Researcher: Which surface does this nanobody cover? The target is a bacterial helix-turn-helix transcriptional regulator, possibly just one domain of it.

The target sequence is MARINAKALHEQAMRDDPEYRREYEALEEEYNLVEAMLDARQQAGLTQAQVAERMGVKQPVVAKMEGGKSNVSLDTLKRYAKATGTKIKVEFTRV

The starting nanobody is DVQLQASGGGSVQAGGSLRLSCVASQNISDFIAMGWYRQVPGSQRERVALIFGDYILYAGSVEGRFTISRDNAKNSIYLQMNNLKPEDSAVYYCRAQSSNGYWGQGTQVTVSS

The two are predicted to dock like this:
Amino acid sequence: MARINAKALHEQAMRDDPEYRREYEALEEEYNLVEAMLDARQQAGLTQAQVAERMGVKQPVVAKMEGGKSNVSLDTLKRYAKATGTKIKVEFTRV
Amino acid sequence: DVQLQASGGGSVQAGGSLRLSCVASQNISDFIAMGWYRQVPGSQRERVALIFGDYILYAGSVEGRFTISRDNAKNSIYLQMNNLKPEDSAVYYCRAQSSNGYWGQGTQVTVSS
Repeated sequence: MARINAKALHEQAMRDDPEYRREYEALEEEYNLVEAMLDARQQAGLTQAQVAERMGVKQPVVAKMEGGKSNVSLDTLKRYAKATGTKIKVEFTRV
Repeated sequence: DVQLQASGGGSVQAGGSLRLSCVASQNISDFIAMGWYRQVPGSQRERVALIFGDYILYAGSVEGRFTISRDNAKNSIYLQMNNLKPEDSAVYYCRAQSSNGYWGQGTQVTVSS
């Protein structure tokens, strides 16, 4: 049985696919946000539907935010934070 | 609901290799992300490697040395750890994400100089 070697596919794409590379360089920040939202909701003991109710939106809106690649506005993030009993703290780190 | 079973930890000398495995109780193609995290006592867990959609993310400190992989037929992900250093010593956890996030039990990796 053959194993999938994700490192080889990743390294090839970083060399050969400029679009993959650009998305990779943005992905850590995108995933940090997705993970933080999920953690905030789970720590509050809330379902996606309950967060959606608190935000005044339909549940699929929350599911899409938590799935990434949704271009969530700052206003929407603030409402999500309020719904989950958290605050947003933003830091820009020198590269 | 979702169970994750991590294994493959152990003790090795610096420069050695280990391979971690994580088996999920459901079809792993249903998760939006799966990955490996590690924790040293007194510190927060840090993300080591992640499969997120079609992309893979590595922590800078392990890039080039560690390789995450996925075997959908076995509902498993793996972490091949090469050229291990004492600073890689930690408890390693697997995580899977769908509508909720799930954590596996930790497996200890100890690297002696």

Modeller: It covers a mostly helical surface where tyrosines and leucines lie among acidic side chains. The target's Y31 is central, with Y24 and L27 on one side and E35, D39, R41 and Q42 on the other. Numbering is sequential along each chain, with no antibody scheme. All structures and outcomes here are computed predictions, not laboratory measurements. Each variant is compared with the baseline, the best design so far.

Researcher: Take D54E, Y55R and R95G together. In the binder's CDR2, D54 grazes the target's Y20, while Y55 lies against Y20, E23 and L27 and hydrogen-bonds to E23. In CDR3, R95 forms salt bridges with E35 and D39.

Modeller: Predicted affinity falls sharply, and no reliable binding arrangement emerges. Glycine cannot replace those salt bridges, a plausible cost, but this variant cannot separate the three mutations.

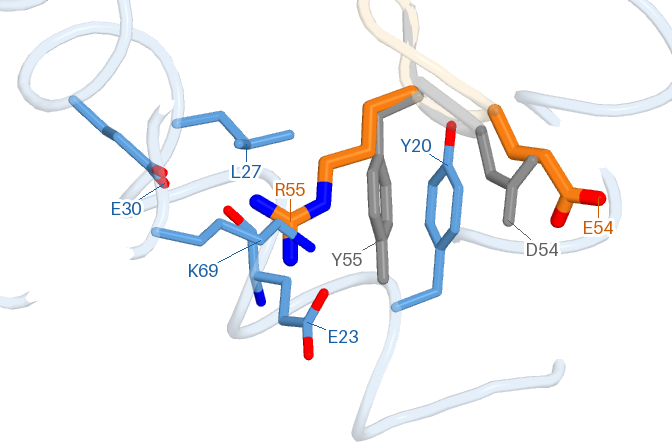
The binder's Y55R and D54E, overlaid on the earlier pose near target Y20, E23, L27 and E30, with old side chains gray, new ones orange and target residues blue. In every panel, a dashed line is a polar contact in that particular model; the discussion ignores those that don't recur across predictions.

Researcher: What about L50F? The binder's L50, in CDR2, rests against the target's Y31.

Modeller: The modelled interaction gets weaker. F50 still meets Y31, so the contacts alone don't explain it. Perhaps a rigid ring fits this space less comfortably than leucine.

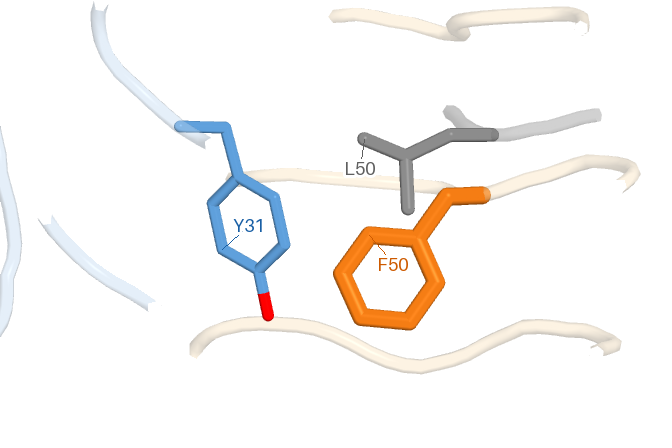
The binder's L50F beside target Y31.

Researcher: Nearby in CDR2, F52 sits against the target's L27 and Y31. What does F52P do?

Modeller: It is predicted to destabilize the complex severely, leaving the binder's placement uncertain. Proline removes the aromatic surface and constrains the backbone, and either could matter.

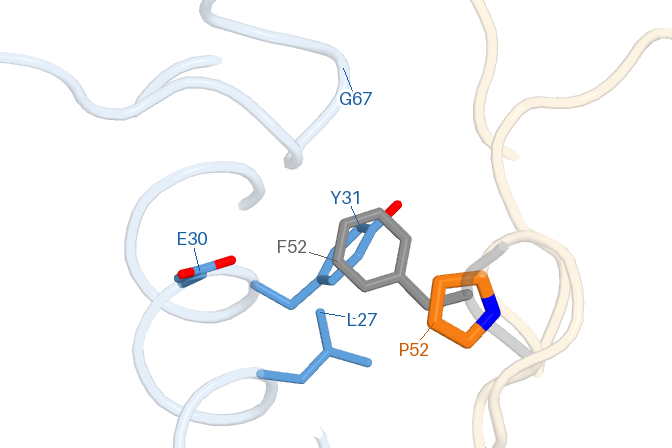
The binder's F52P with target L27, E30, Y31 and G67.

Researcher: Suppose L50M, D54W and N100K come together. L50 touches the target's Y31 and D54 skims Y20, while N100 in CDR3 hydrogen-bonds to R41 and contacts Q42.

Modeller: The modelled interaction becomes much weaker, with no dependable pose. Lysine could be repelled by the target's R41, and tryptophan adds considerable bulk, but neither can be singled out.

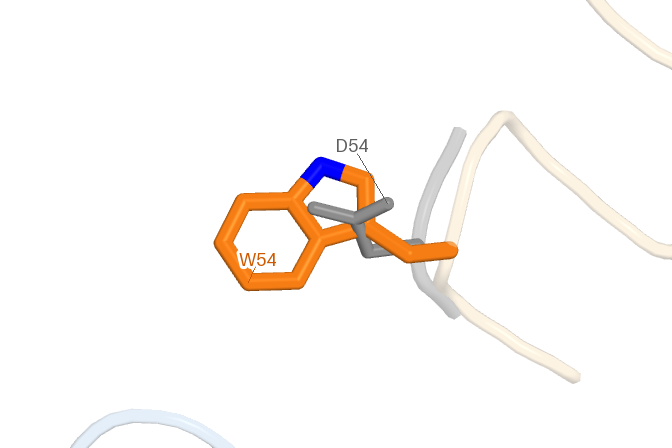
The binder's D54W on the earlier pose, with no target residue near enough to draw.

Researcher: And F52M, replacing the ring that meets the target's L27 and Y31 with a flexible hydrophobic chain?

Modeller: Predicted affinity drops steeply, and the binder finds no convincing position. Hydrophobicity alone seems insufficient here; the ring's flat shape may count.

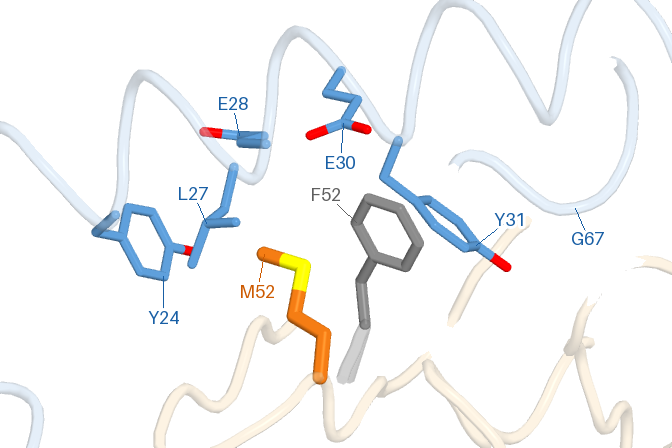
The binder's F52M among target residues including L27, E30 and Y31.

Researcher: How does F52G fare, with no side chain left to face L27 and Y31?

Modeller: It is predicted to destabilize the complex. G52 makes no lasting contact, and the binder's Y55 lets go of Y20 and E23, although framework E63 gains a hydrogen bond to the target's H10. Losing the ring probably costs packing. Why glycine does less harm than methionine or proline is unclear.

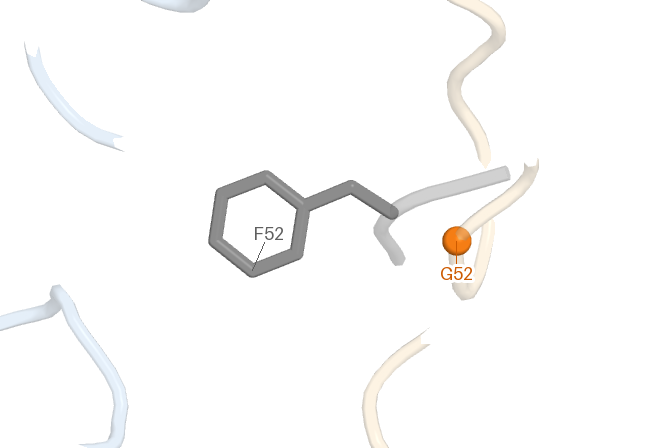
The binder's F52G, with the old binder overlaid on the new pose and no target residue near enough to draw.

Researcher: Consider D54S, L57N and S99D. D54 brushes the target's Y20, L57 in CDR2 lies against Y24 and E28, and S99 in CDR3 has a backbone hydrogen bond to R41.

Modeller: Together they make the modelled interaction far weaker, and no trustworthy pose remains. Polar asparagine may be a poor substitute for leucine against Y24, though the other mutations could contribute.

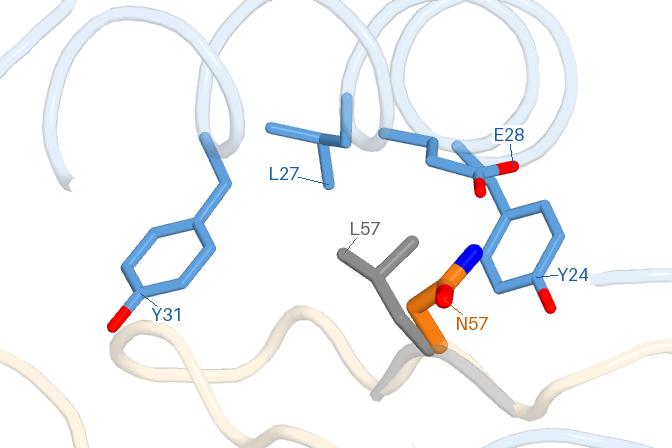
The binder's L57N on the earlier pose, near target Y24, L27, E28 and Y31.

Researcher: What happens with Y55I? The tyrosine contacts the target's Y20, E23 and L27, with a hydrogen bond to E23.

Modeller: Predicted affinity is about unchanged, so the baseline stays. I55 keeps only L27, the binder's F52 loses its own L27 contact, and E63 gains a hydrogen bond to H10. The tyrosine's other contacts appear dispensable, or else are offset.

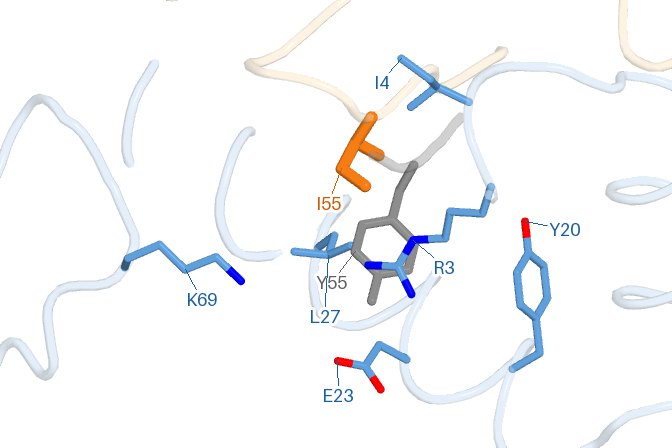
The binder's Y55I among target residues including Y20, E23 and L27.

Researcher: What if L50Y puts a hydroxyl-bearing ring where leucine meets the target's Y31?

Modeller: The modelled interaction weakens. Y50 touches Y31 and hydrogen-bonds to it, the binder's F52 reaches E30, and the backbone of its F66 bonds to K7. However, Y55 loses Y20 and E23. Both rings at position 50 cost something, suggesting that an added hydrogen bond cannot make up for an awkward fit.

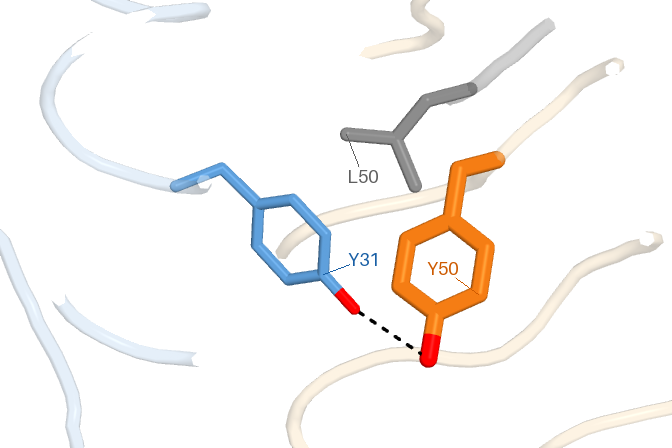
The binder's L50Y next to target Y31.

Researcher: How about L57Q, R95K and G101K? L57 contacts the target's Y24 and E28, R95 pairs with E35 and D39, and the backbone of G101 in CDR3 hydrogen-bonds to Q42.

Modeller: Predicted affinity falls, and the binder shifts. Q57 only skims Y24 and E28. K95 keeps the E35 salt bridge and hydrogen-bonds to Y31, while K101 takes over D39 and touches L38. CDR2 gains contacts with E30 and Y24, but the binder's Y55 loses Y20 and its bond to E23, and Y37 loses packing against E35. Satisfying the same acids evidently need not preserve the fit, though no single mutation can be blamed.

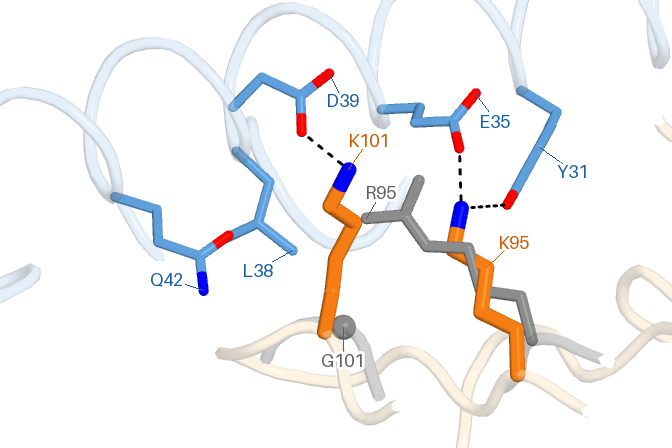
The binder's R95K and G101K with target Y31, E35, L38, D39 and Q42.

Researcher: In CDR1, A33 sits against the target's Y31. What does A33Q bring?

Modeller: A large fall in predicted affinity, with no settled pose. Alanine probably suits a tight space that cannot take a longer, polar side chain.

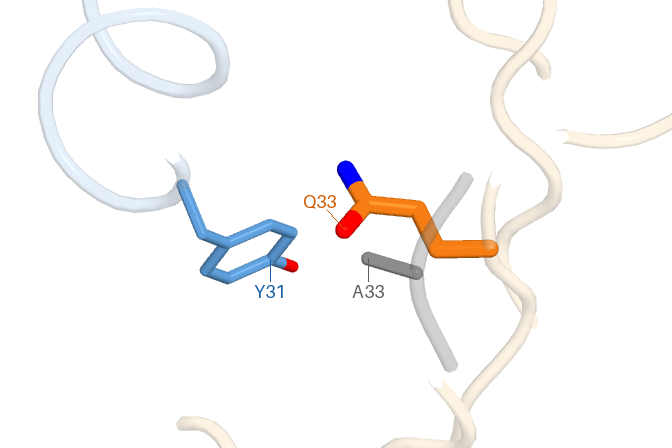
The binder's A33Q beside target Y31.

Researcher: And F52Y, adding a hydroxyl to the ring that contacts L27 and Y31?

Modeller: That is predicted to stabilize the complex, and it becomes the baseline. Y52 stays against Y31 and now both touches and hydrogen-bonds to the target's E30. It likely helps by keeping the aromatic surface while offering the acid a donor.

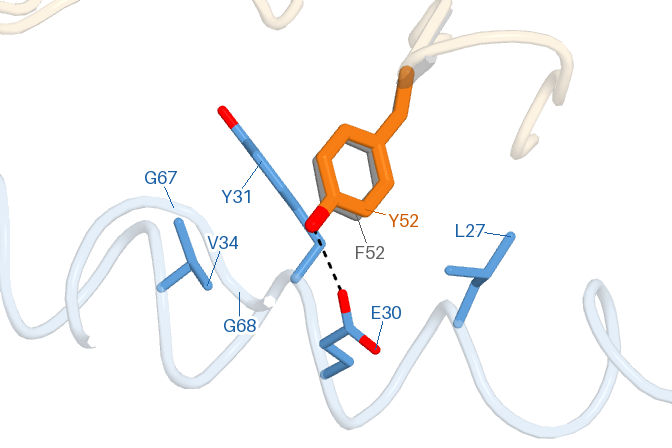
The binder's F52Y among target residues including L27, E30 and Y31.

Researcher: On that baseline, what does N100W do? The asparagine hydrogen-bonds to the target's R41 and contacts Q42.

Modeller: The modelled interaction is about as strong as before, and the mutation is not kept. W100 lies against Q42 and G45, but the R41 bond goes, as does the bond from the binder's Q97 to Y31. Extra packing may roughly balance those losses.

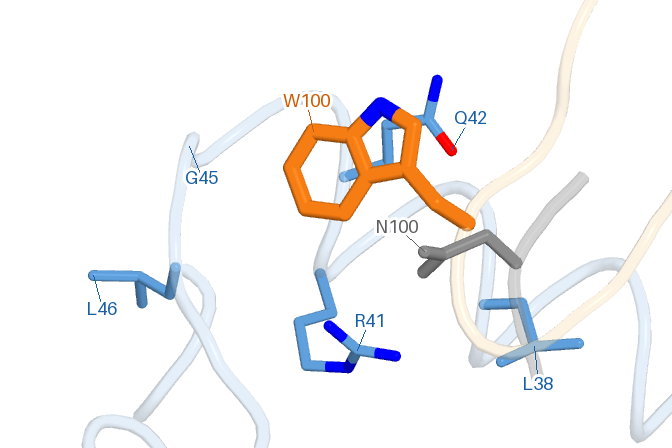
The binder's N100W near target L38, R41, Q42 and G45.

Researcher: Now take L50I, Y52S and Y55N. L50 meets the target's Y31, Y52 contacts Y31 and bonds to E30, and Y55 currently rests against E23 and L27.

Modeller: This combination is predicted to destabilize the complex greatly, and the placement becomes unreliable. Removing both CDR2 rings probably strips away much of the packing, but the individual effects are unresolved.

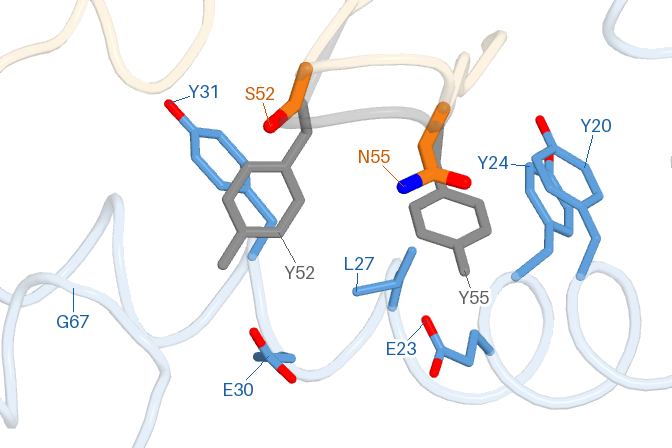
The binder's Y55N and Y52S on the earlier pose, near target E23, L27, E30 and Y31.

Researcher: What about Y52S alone, keeping a hydroxyl but dropping the ring that lies against E30 and Y31?

Modeller: Predicted affinity again plunges, without a credible pose. This mutation is enough for a large loss by itself. Serine is presumably too short to reach E30 or cover Y31.

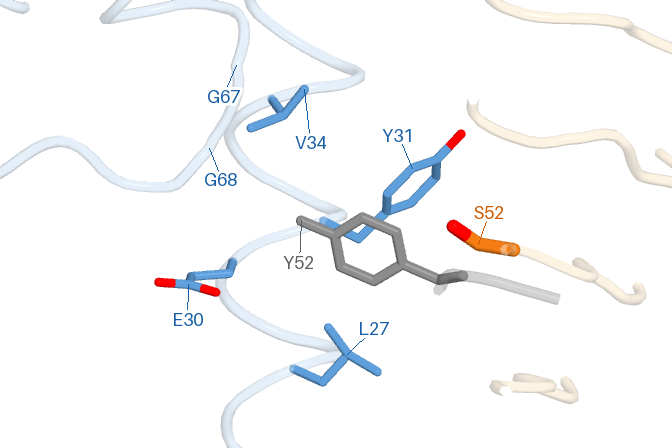
The binder's Y52S among target residues including L27, E30 and Y31.

Researcher: And Y55R by itself, where the tyrosine touches the target's E23 and L27?

Modeller: The modelled interaction gets stronger, giving a new baseline. R55 lies against L27, and I32 in the binder's CDR1 gains contact with the target's G67. Positive charge may suit the acidic surroundings, although R55 shows no salt bridge in this variant. Its earlier poor showing came alongside D54E and R95G, and without Y52, so a combination can conceal a useful mutation.

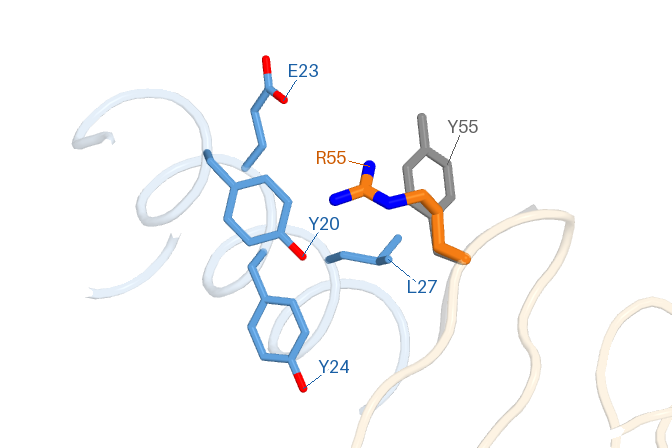
The binder's Y55R with target Y20, E23, Y24 and L27, the old binder overlaid on the new pose.

Researcher: What do G53K, I56M and S99N do together? In CDR2, G53 has no persistent contact and I56 grazes the target's Y24. The backbone of S99 now hydrogen-bonds to R41 and Q48.

Modeller: Predicted affinity rises, and all three are carried forward. K53 lies along L27, forms a salt bridge with E30 and hydrogen-bonds to the backbone of the target's G68. M56 only brushes H10 and Y24. N99 keeps the backbone bonds and adds packing against Q48, while the binder's L57 loses E28. The lysine offers the most obvious explanation, but its contribution is not isolated.

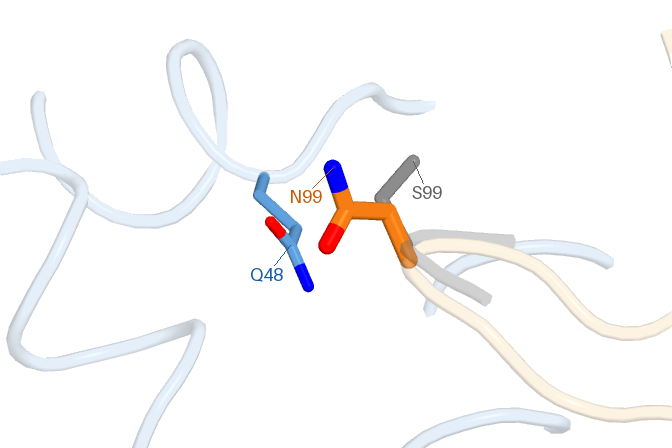
The binder's S99N beside target Q48.

Researcher: Which design comes out best overall?

Modeller: That one, carrying F52Y, G53K, Y55R, I56M and S99N. Its predicted affinity is far above the starting nanobody's, and its interface is confidently modelled. Here R55 also contacts the target's Y20 and forms a salt bridge with E23.

Its sequence is DVQLQASGGGSVQAGGSLRLSCVASQNISDFIAMGWYRQVPGSQRERVALIYKDRMLYAGSVEGRFTISRDNAKNSIYLQMNNLKPEDSAVYYCRAQSNNGYWGQGTQVTVSS

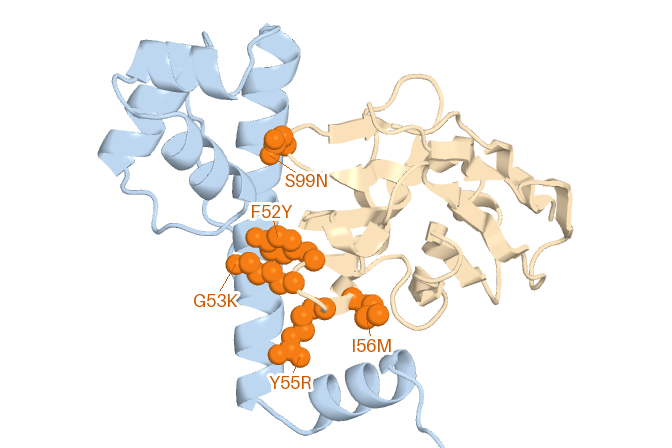
The whole final complex, with the target pale blue, the binder pale orange and side chains that differ from the start as orange spheres.

Researcher: So what does this target want from a binder?

Modeller: The predictions favor a close fit around the target's Y31, with a small residue at binder position 33, leucine at 50 and an aromatic ring at 52, preferably tyrosine to reach E30. They favor long, positive side chains toward the acids: R55 near E23, K53 near E30, and R95 between E35 and D39, although the evidence for 53 and 95 comes from combined mutations.

Framework Y37 and R47 also hold E35 in the model, L57 covers Y24, and CDR3 hydrogen-bonds to R41, Q42 and Q48, largely through its backbone. Positions 55 and 100 tolerate some variety. The predictions argue against glutamine at 33, rings at 50 and losing the ring at 52, and more tentatively against polar replacements for L57 or giving up R95.